User: The target is a chemotaxis protein from Campylobacterales, possibly a single domain of it, and the binder is an antibody Fv.
Target sequence: MKYEELIKELCDVIKESETNASKIYEDFEYLQESIESMSISLREKEKLTDKISNSLGLLQHQDLHRQKIERVVNFVCEKNHIDKSQYNLASSAKNIDNTEDNMSEEELEALIKQMQG
Starting heavy and light chains: VH: EVQLVESGAEVKKPGSSVKVSCKASGGTFKKYKYTWVRQAPGQGLEWVGGFSPRYRLTNYAQKFQGRVTITADESTSTAYMELTSLTSEDTAVYYCARSKRWVRVRFDPWGQGTLVTVSS VL: DIQLTQSPSSLSASVGDRVTITCQASQDIEKHLNWYQQKPGKAPNLLIYDASSLHTGVPSRFRGSGSGTDFTFTISSLQPEDIATYYCQQNQSLRVTFGQGTRLEIK

Here is the predicted structure of the unmutated complex.
């Protein structure tokens, strides 16, 4: 019970994060198209594009944190025999050999600290 | 008219690496996202990852994270995909494909595919 | 990731038949679904984007419809050159996924 509630909250965070990221990517693509149609110098277009690229790079780093959260959720589900199908998670854990050992508490804590970094 | 031409077939041993090229002709190279999709014999399509020269961004399928690197050389209009630590499960045709957008991607055109065979 | 399930996995039909293939998404993807045709030994080709928009140069016998989670691809009158495997692909997410494919053969 406690784990299912935690998993639901993490999955809600993942879903919101993915939705927000997708909207931000769309907005930056709209801005990029607008820049291309502006009557400004090529140099100025490149400066504006560099700002967009830097922002997308930062946003993509946030996406890596989301992927780590999905790995943690997959691990907890597998260790506690919780049916993952209802959560629409990434299939990243599918590539882990299930005949190998389950993640220890120490390994989980290490992964969580990586997500904070 | 845009064409994507991939490098020739490769035979590799387990544990080695392969680097596939995808040369784009027509259009402005950095304007597009270059993506790899693979297909094992008799199997469906599997997305590997993509790279945008304009934004200098990559994204990879989780399955390939840490083993794949997608790069590009704007001066030759060529994208590259390198896959390391090969196993027999990596035997597939590797297609490059183009999309105009970073999001809402649709793939047009596709390269002819590069067969990579991994066997001892 | 968003799972796409195609039905049927394979089918045989006669020239002139109406052919219908479905694709079901594991979550709401609005209209963010594309269809591809892959003929034997060839790369895939884009047929339909945004669920129902016909790609340039694609014959009008190909049609797509649907939104949300349930999508349909139809060939109104099957031609011999339509022997292929058909794939749906979602682009709601940056993590693009494909359906498992539907192999179409002529009786």
């Amino acid at each position: 019970m406690k784990y299912e509630e935690l998993i639901k909250e993490l999955c809600d965070v993942i879903k919101e994060s993915e939705t927000n990221a997708s909207k931000i990517y769309e907005d930056f693509e709209y801005l990029q198209e607008s820049i291309e149609s502006m009557s400004i110098s090529l140099r100025e277009k490149e400066k504006l594009t560099d700002k967009i690229s830097n922002s997308l790079g930062l946003l993509q780093h946030q996406d890596l944190h989301r992927q780590k959260i999905e790995r943690v959720v997959n691990f907890v589900c597998e260790k506690n025999h919780i049916d993952k199908s209802q959560y629409n998670l990434a299939s990243s854990a599918k590539n882990i050999d299930n005949t190998e050992d389950n993640m220890s508490e120490e390994e989980l804590e290490a992964l969580i600290k990586q997500m904070q970094g | 008219e845009v064409q994507l031409v991939e490098s020739g077939a490769e035979v590799k041993k387990p544990g080695s690496s392969v680097k596939v090229s995808c040369k784009a002709s027509g259009g402005t190279f950095k304007k597009y996202k270059y993506t790899w999709v693979r297909q094992a014999p008799g199997q469906g399509l599997e997305w590997v990852g993509g790279f945008s020269p304009r934004y200098r961004l990559t994204n990879y399928a989780q399955k390939f994270q840490g083993r794949v690197t997608i790069t590009a050389d704007e001066s030759t209009s060529t994208a590259y995909m390198e896959l390391t630590s090969l196993t027999s499960e990596d035997t597939a045709v590797y297609y490059c494909a183009r999309s105009k957008r970073w999001v809402r991607v649709r793939f047009d055109p596709w390269g002819q595919g590069t067969l990579v065979t991994v066997s001892s | 990731d968003i799972q796409l399930t195609q039905s049927p996995s394979s089918l045989s039909a006669s020239v002139g038949d109406r052919v219908t293939i479905t694709c079901q998404a594991s979550q709401d993807i609005e209209k963010h679904l594309n269809w591809y045709q892959q003929k034997p030994g060839k790369a895939p080709n884009l047929l339909i984007y945004d669920a129902s928009s016909l790609h340039t140069g694609v014959p009008s016998r190909f049609r797509g419809s649907g939104s949300g989670t349930d999508f349909t691809f139809t060939i109104s009158s099957l031609q011999p050159e339509d022997i292929a495997t058909y794939y749906c692909q979602q682009n709601q997410s940056l993590r693009v996924t494909f359906g498992q494919g539907t192999r179409l053969e002529i009786k």
What is the site like?

Reply: It is a largely helical surface with a neighbouring loop, mixing glutamates and glutamines with aromatic and aliphatic side chains. All structures here, and all verdicts on binding, come from computation rather than measurement. Numbering runs sequentially along each chain.

User: Say whether the first trial, heavy R56K and W102N with light Q27K, raises binding.

Reply: It doesn't; predicted binding falls sharply. In the parent sequence, the best design so far, heavy R56 pairs with target D50, heavy W102 rests against target Y25, and light Q27 grazes target N88. The variant cannot be placed reliably. Losing the large ring may matter, but the replacements can't be judged separately.

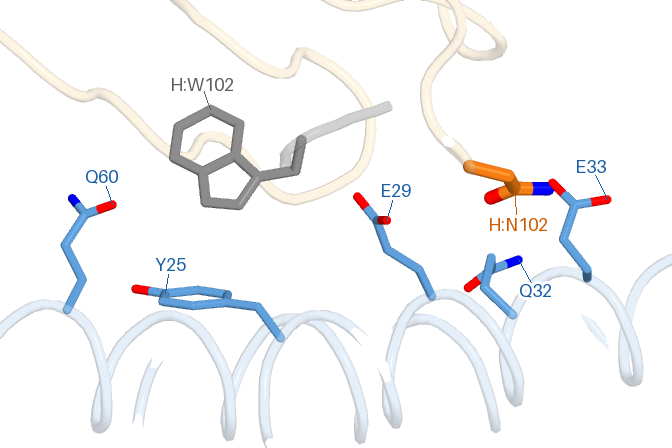
Heavy W102N is overlaid on the earlier pose near target Y25 and E29, with the old side chain gray, the new one orange and target residues blue. These views use one predicted model apiece and draw its polar contacts as dashes; the text goes by what most predictions agree on, which may be fewer bonds.

User: Predict the consequence of heavy V103T for target engagement.

Reply: Probably no change. Like valine, threonine at this CDR-H3 position touches target Y25 and hydrogen-bonds through the backbone to target E29. Its hydroxyl adds a bond to E29, perhaps only repaying the cost of leaving water.

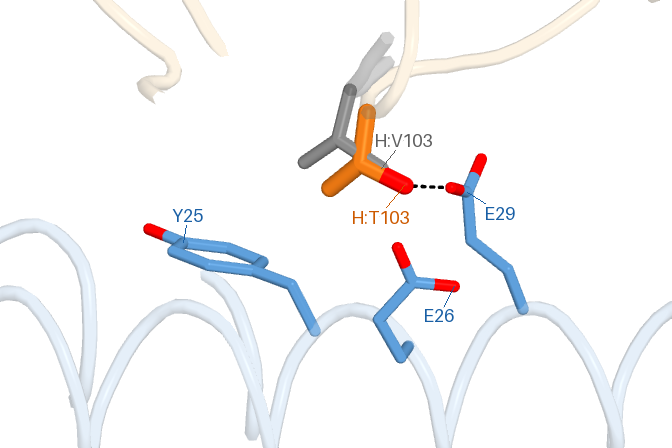
Heavy V103T is shown with target Y25, E26 and E29.

User: Do heavy R54Y and light R95Y give better affinity than the parent sequence has?

Reply: No, poorer predicted affinity. Heavy R54 forms a salt bridge with target E36, and light R95 with target E70. Tyrosines remove both charges facing an acidic surface, but the variant's placement is too uncertain to confirm that explanation.

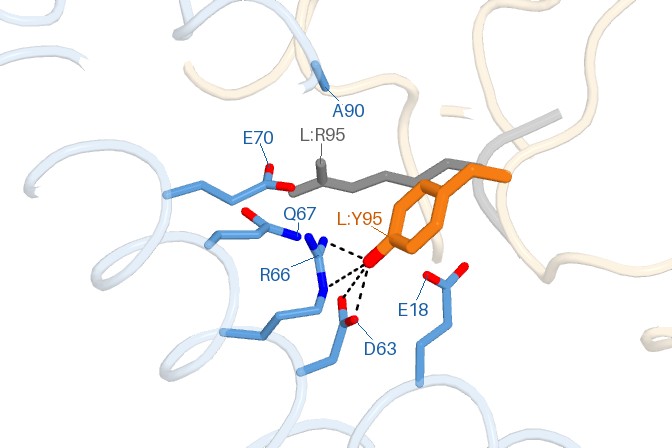
Light R95Y is shown with target R66, Q67 and E70.

User: Say whether heavy V103F raises binding.

Reply: It does, in the prediction. Where valine meets target Y25, phenylalanine spreads across S22, Y25 and E26. The backbone bond to target E29 drops out, but broader coverage of the helix seems to outweigh that. Heavy R54 and Y55 also reach target T49. V103F enters the parent sequence.

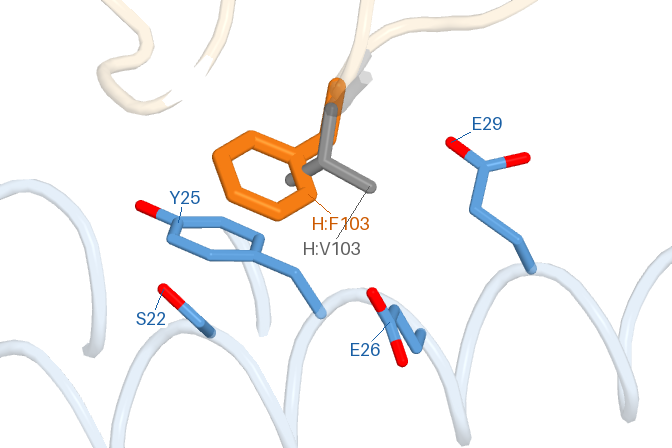
Heavy V103F is shown with target S22, Y25, E26 and E29.

User: Predict the consequence of heavy W102F with light S53N.

Reply: Engagement probably stays level. Heavy W102 now touches target Y25, L56 and Q60, with a backbone bond to E29; the smaller ring keeps only Y25. Light 53 makes no lasting contact either way. The contacts don't explain why the losses cost nothing.

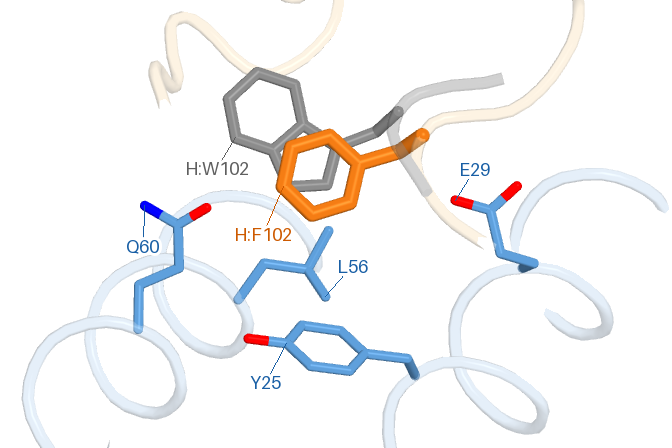
Heavy W102F is shown with target Y25, E29, L56 and Q60.

User: Does heavy Y55S improve affinity?

Reply: No, predicted affinity is far poorer. This CDR-H2 tyrosine lies against target Q32, T49, I52, S53 and L56. Serine reaches only S53, and the binder shifts. A broad ring covering this partly hydrophobic patch appears to anchor the interface.

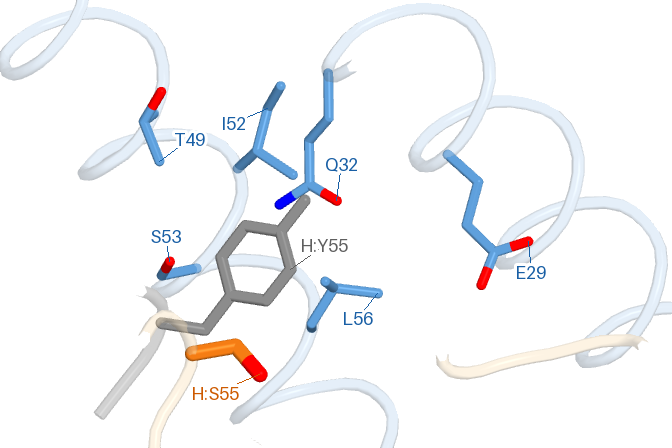
Heavy Y55S is shown with target Q32, T49, I52, S53 and L56.

User: Say whether heavy R54I, Y55F and F103L together raise binding.

Reply: They don't; they lower predicted binding. Heavy I54 keeps target Q32 but loses T49 and the E36 salt bridge. Heavy F55 still covers target Q32, I52 and L56, and heavy L103 still spans target S22, Y25 and E26. Heavy R101 loses contact with target E29. No single replacement can be blamed.

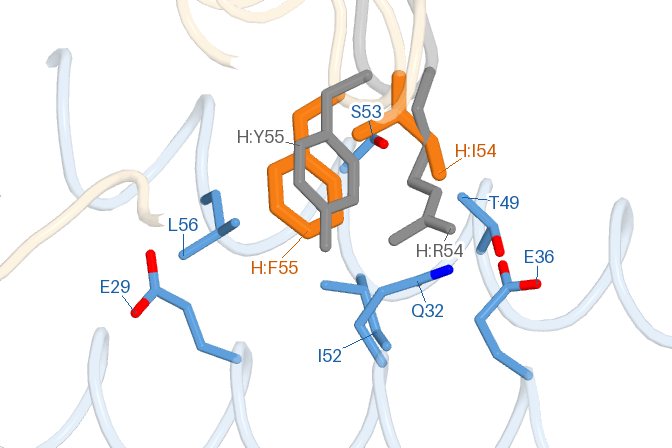
Heavy Y55F and R54I are shown with target Q32, E36, T49, I52 and L56.

User: Predict the consequence of light H32Y.

Reply: Probably no change in engagement. Neither histidine nor tyrosine at this CDR-L1 position stays in contact with the target, so the larger ring has little to offer.

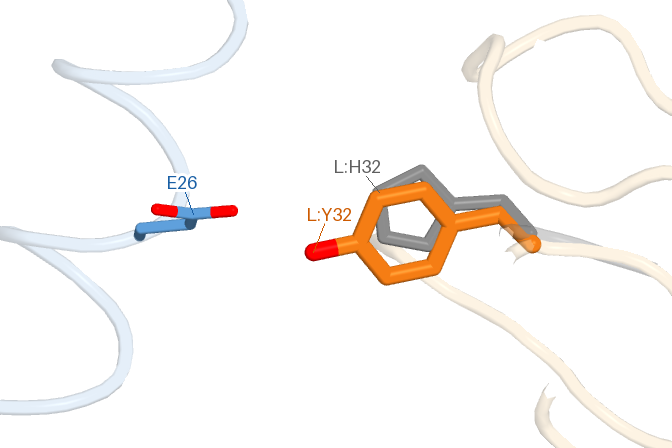
Light H32Y is shown with target E26.

User: Do heavy Y55R, R56N and R104Y give better affinity?

Reply: No, the model expects poorer affinity. Heavy R55 hydrogen-bonds to target Q32 and S53 but gives up T49 and I52. Heavy N56 loses the salt bridge to target D50, and heavy Y104 swaps the one to target E26 for simple contact with S22 and E26. Heavy W102 also loses target Y25. The new polar bonds apparently cannot cover these combined losses.

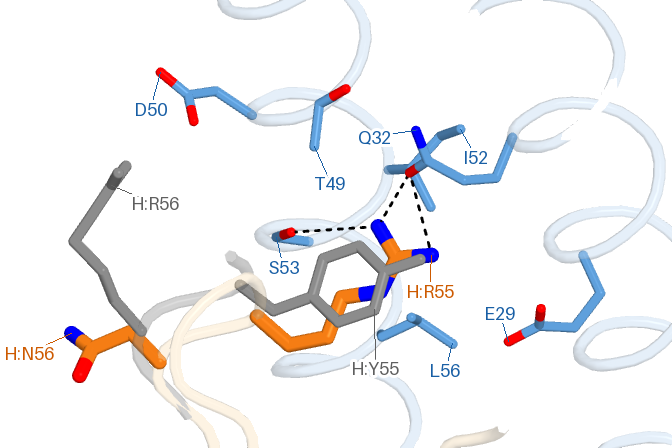
Heavy Y55R and R56N are shown with target Q32, D50, I52 and S53.

User: Say whether heavy Y55P with R104L raises binding.

Reply: It doesn't; predicted binding drops steeply, and no dependable arrangement emerges. Proline removes the ring over target I52 and L56 and constrains the backbone, while leucine cannot form a salt bridge with target E26. Either could contribute.

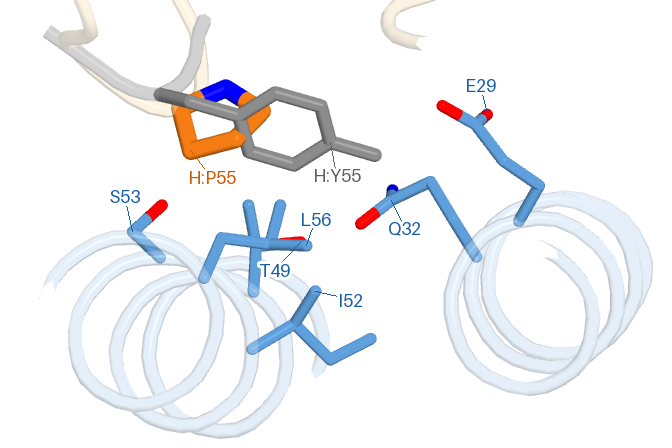
Heavy Y55P is overlaid on the earlier pose near target Q32, I52 and L56.

User: Predict the consequence of heavy Y55T with light L94M.

Reply: Probably much weaker engagement. The parent sequence has heavy Y55 over target I52 and L56, and light L94 against target Y25; the variant's position is unresolved. Threonine is plausibly too small, as serine seems to be, though methionine's share is unknown.

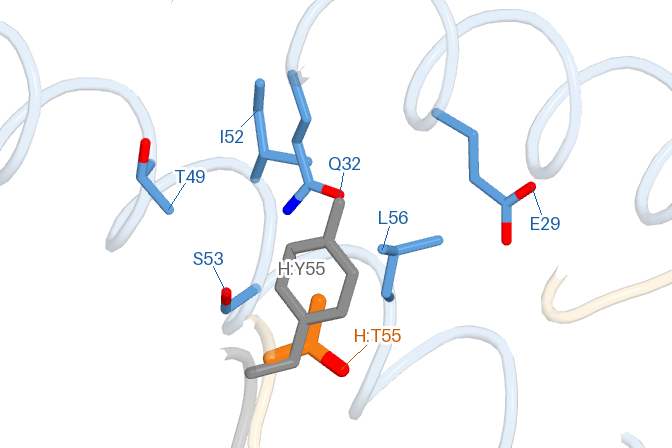
Heavy Y55T is shown with target Q32, I52, S53 and L56.

User: Do heavy R54N and K100F improve affinity?

Reply: No, predicted affinity is about equal. Heavy N54 only brushes target Q32 and T49 and loses the E36 salt bridge, while heavy 100 stays off the target. Heavy K31 now pairs with E36, which may compensate.

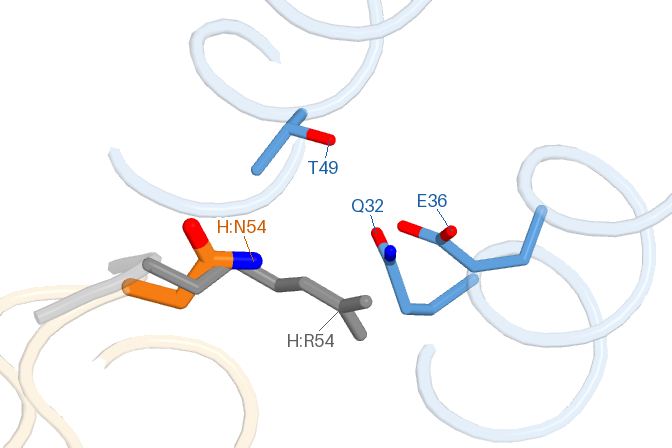
Heavy R54N is shown with target Q32, E36 and T49.

User: Say whether heavy Y55F with W102F raises binding.

Reply: It does, according to the model, and the binder repositions. Heavy F55 keeps target Q32, I52, S53 and L56 and gains a backbone bond to S53. Heavy F102 keeps target Y25 and L56, trading Q60 for F28 and closer contact with E29. Heavy T58 adds a hydrogen bond to target Q60. Rings without polar groups may nestle better here, but neither replacement brings a gain in its earlier combination, so the credit stays with the pair. Both join the parent sequence.

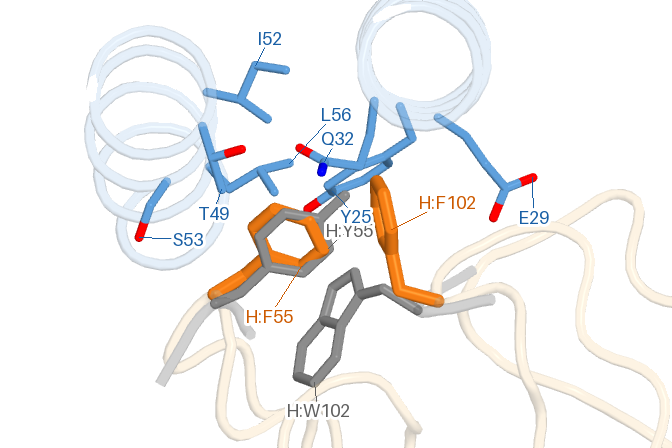
Heavy Y55F and W102F are shown with target Y25, E29, Q32, I52 and L56.

User: Predict the consequence of heavy R54I with light Q92G and S93G.

Reply: Probably stronger engagement. Heavy I54 keeps target T49 without the E36 salt bridge. The CDR-L3 glycines only skim target S22, but neighbouring light L94 gains target E18 and A21, and light R95 no longer sits near the like-charged target R66. Light S26 also bonds to target N88. A more flexible loop may settle better, though no replacement is isolated. All three carry forward.

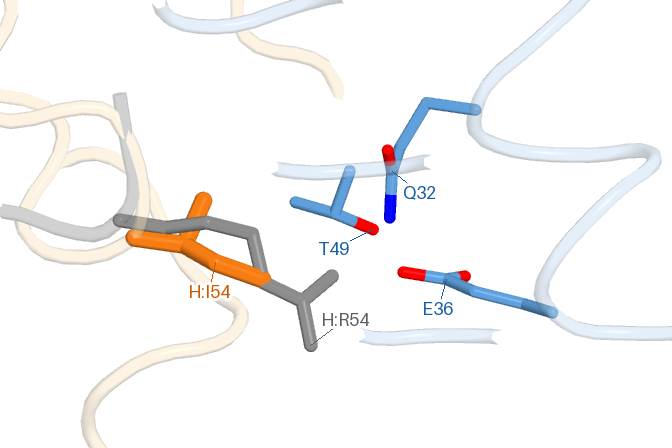
Heavy R54I is shown with target Q32, E36 and T49.

User: Do heavy F103S and light R95A give better affinity?

Reply: No, far poorer predicted affinity, with no trustworthy placement. Serine removes the ring spanning target S22, Y25 and E26, and alanine removes salt bridges to target E18 and E70. The two effects can't be separated.

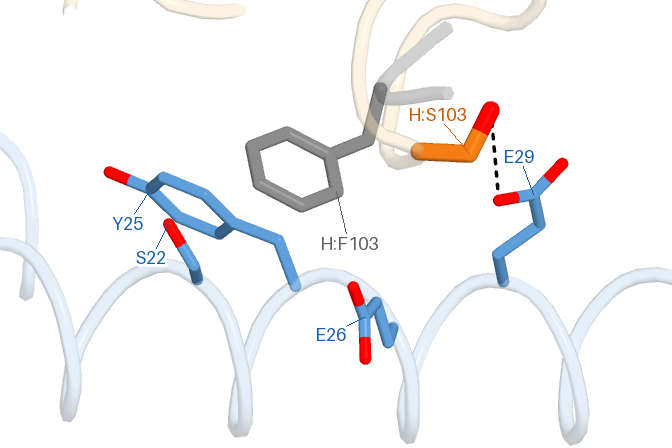
Heavy F103S is shown with target S22, Y25, E26 and E29.

User: Say whether light L94K raises binding.

Reply: It doesn't; predicted binding is much lower. Leucine fits against target E18, A21, S22 and Y25, whereas lysine keeps only Y25. Heavy L57 and T58 also lose their hold on target Q60. Despite the nearby glutamate, this spot seems to suit a compact hydrophobic side chain.

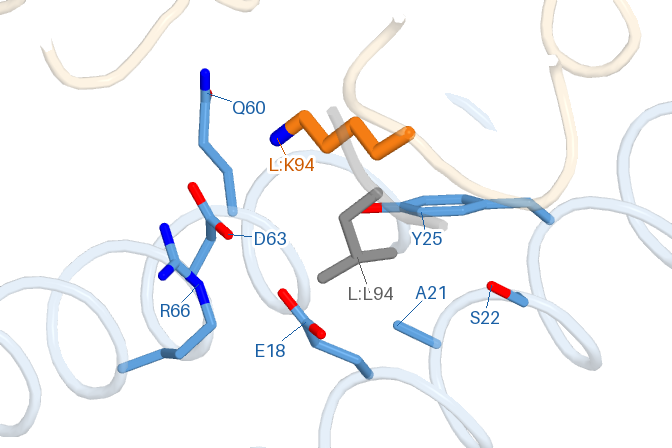
Light L94K is shown with target E18, A21, S22 and Y25.

User: Predict the consequence of light R95K.

Reply: Probably no change in engagement. Arginine's salt bridges to target E18 and E70 vanish, and lysine just grazes target Q67. Those particular bridges therefore look dispensable, although the retained positive charge may still help. The parent sequence keeps arginine.

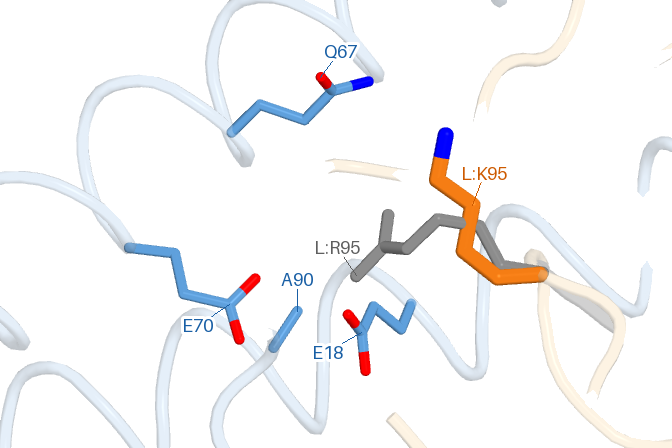
Light R95K is shown with target E18, Q67 and E70.

User: Which design is best overall?

Reply: It is the one carrying heavy R54I, Y55F, W102F and V103F with light Q92G and S93G. Its predicted binding is far better than the starting design's, with moderate confidence in the modelled interface.
Final sequences: VH: EVQLVESGAEVKKPGSSVKVSCKASGGTFKKYKYTWVRQAPGQGLEWVGGFSPIFRLTNYAQKFQGRVTITADESTSTAYMELTSLTSEDTAVYYCARSKRFFRVRFDPWGQGTLVTVSS VL: DIQLTQSPSSLSASVGDRVTITCQASQDIEKHLNWYQQKPGKAPNLLIYDASSLHTGVPSRFRGSGSGTDFTFTISSLQPEDIATYYCQQNGGLRVTFGQGTRLEIK

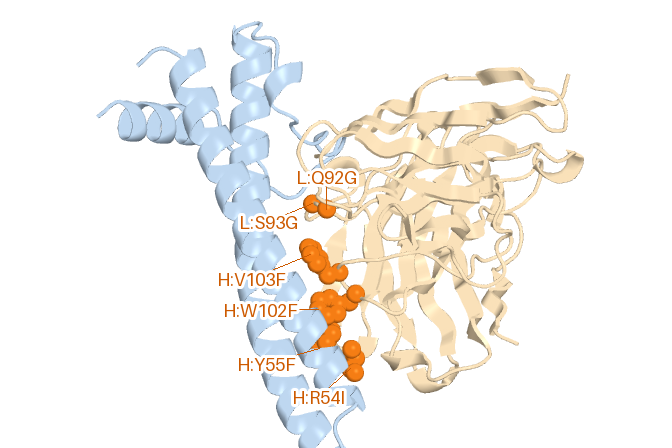
The final complex is shown with the target pale blue, the binder pale orange and the side chains that differ from the start as orange spheres.

User: What does this target want from a binder?

Reply: The predictions favor aromatic and hydrophobic coverage of its helices: a ring at heavy 55 over target Q32, I52 and L56, another at heavy 102 by target F28 and L56, phenylalanine at heavy 103 across target S22, Y25 and E26, and leucine at light 94 by target A21 and Y25. Glycines at light 92 and 93, together with heavy I54, suit this arrangement.

Around that core, the best design pairs heavy R101 with target E33, heavy R104 with target E26, and light R95 with target E18 and E70. Lysine also serves at light 95, and heavy 54 can do without a charge. The predictions argue against small side chains at heavy 55 and lysine at light 94 and, less directly, against small polar residues at heavy 102 or removing the charge at heavy 104 or light 95.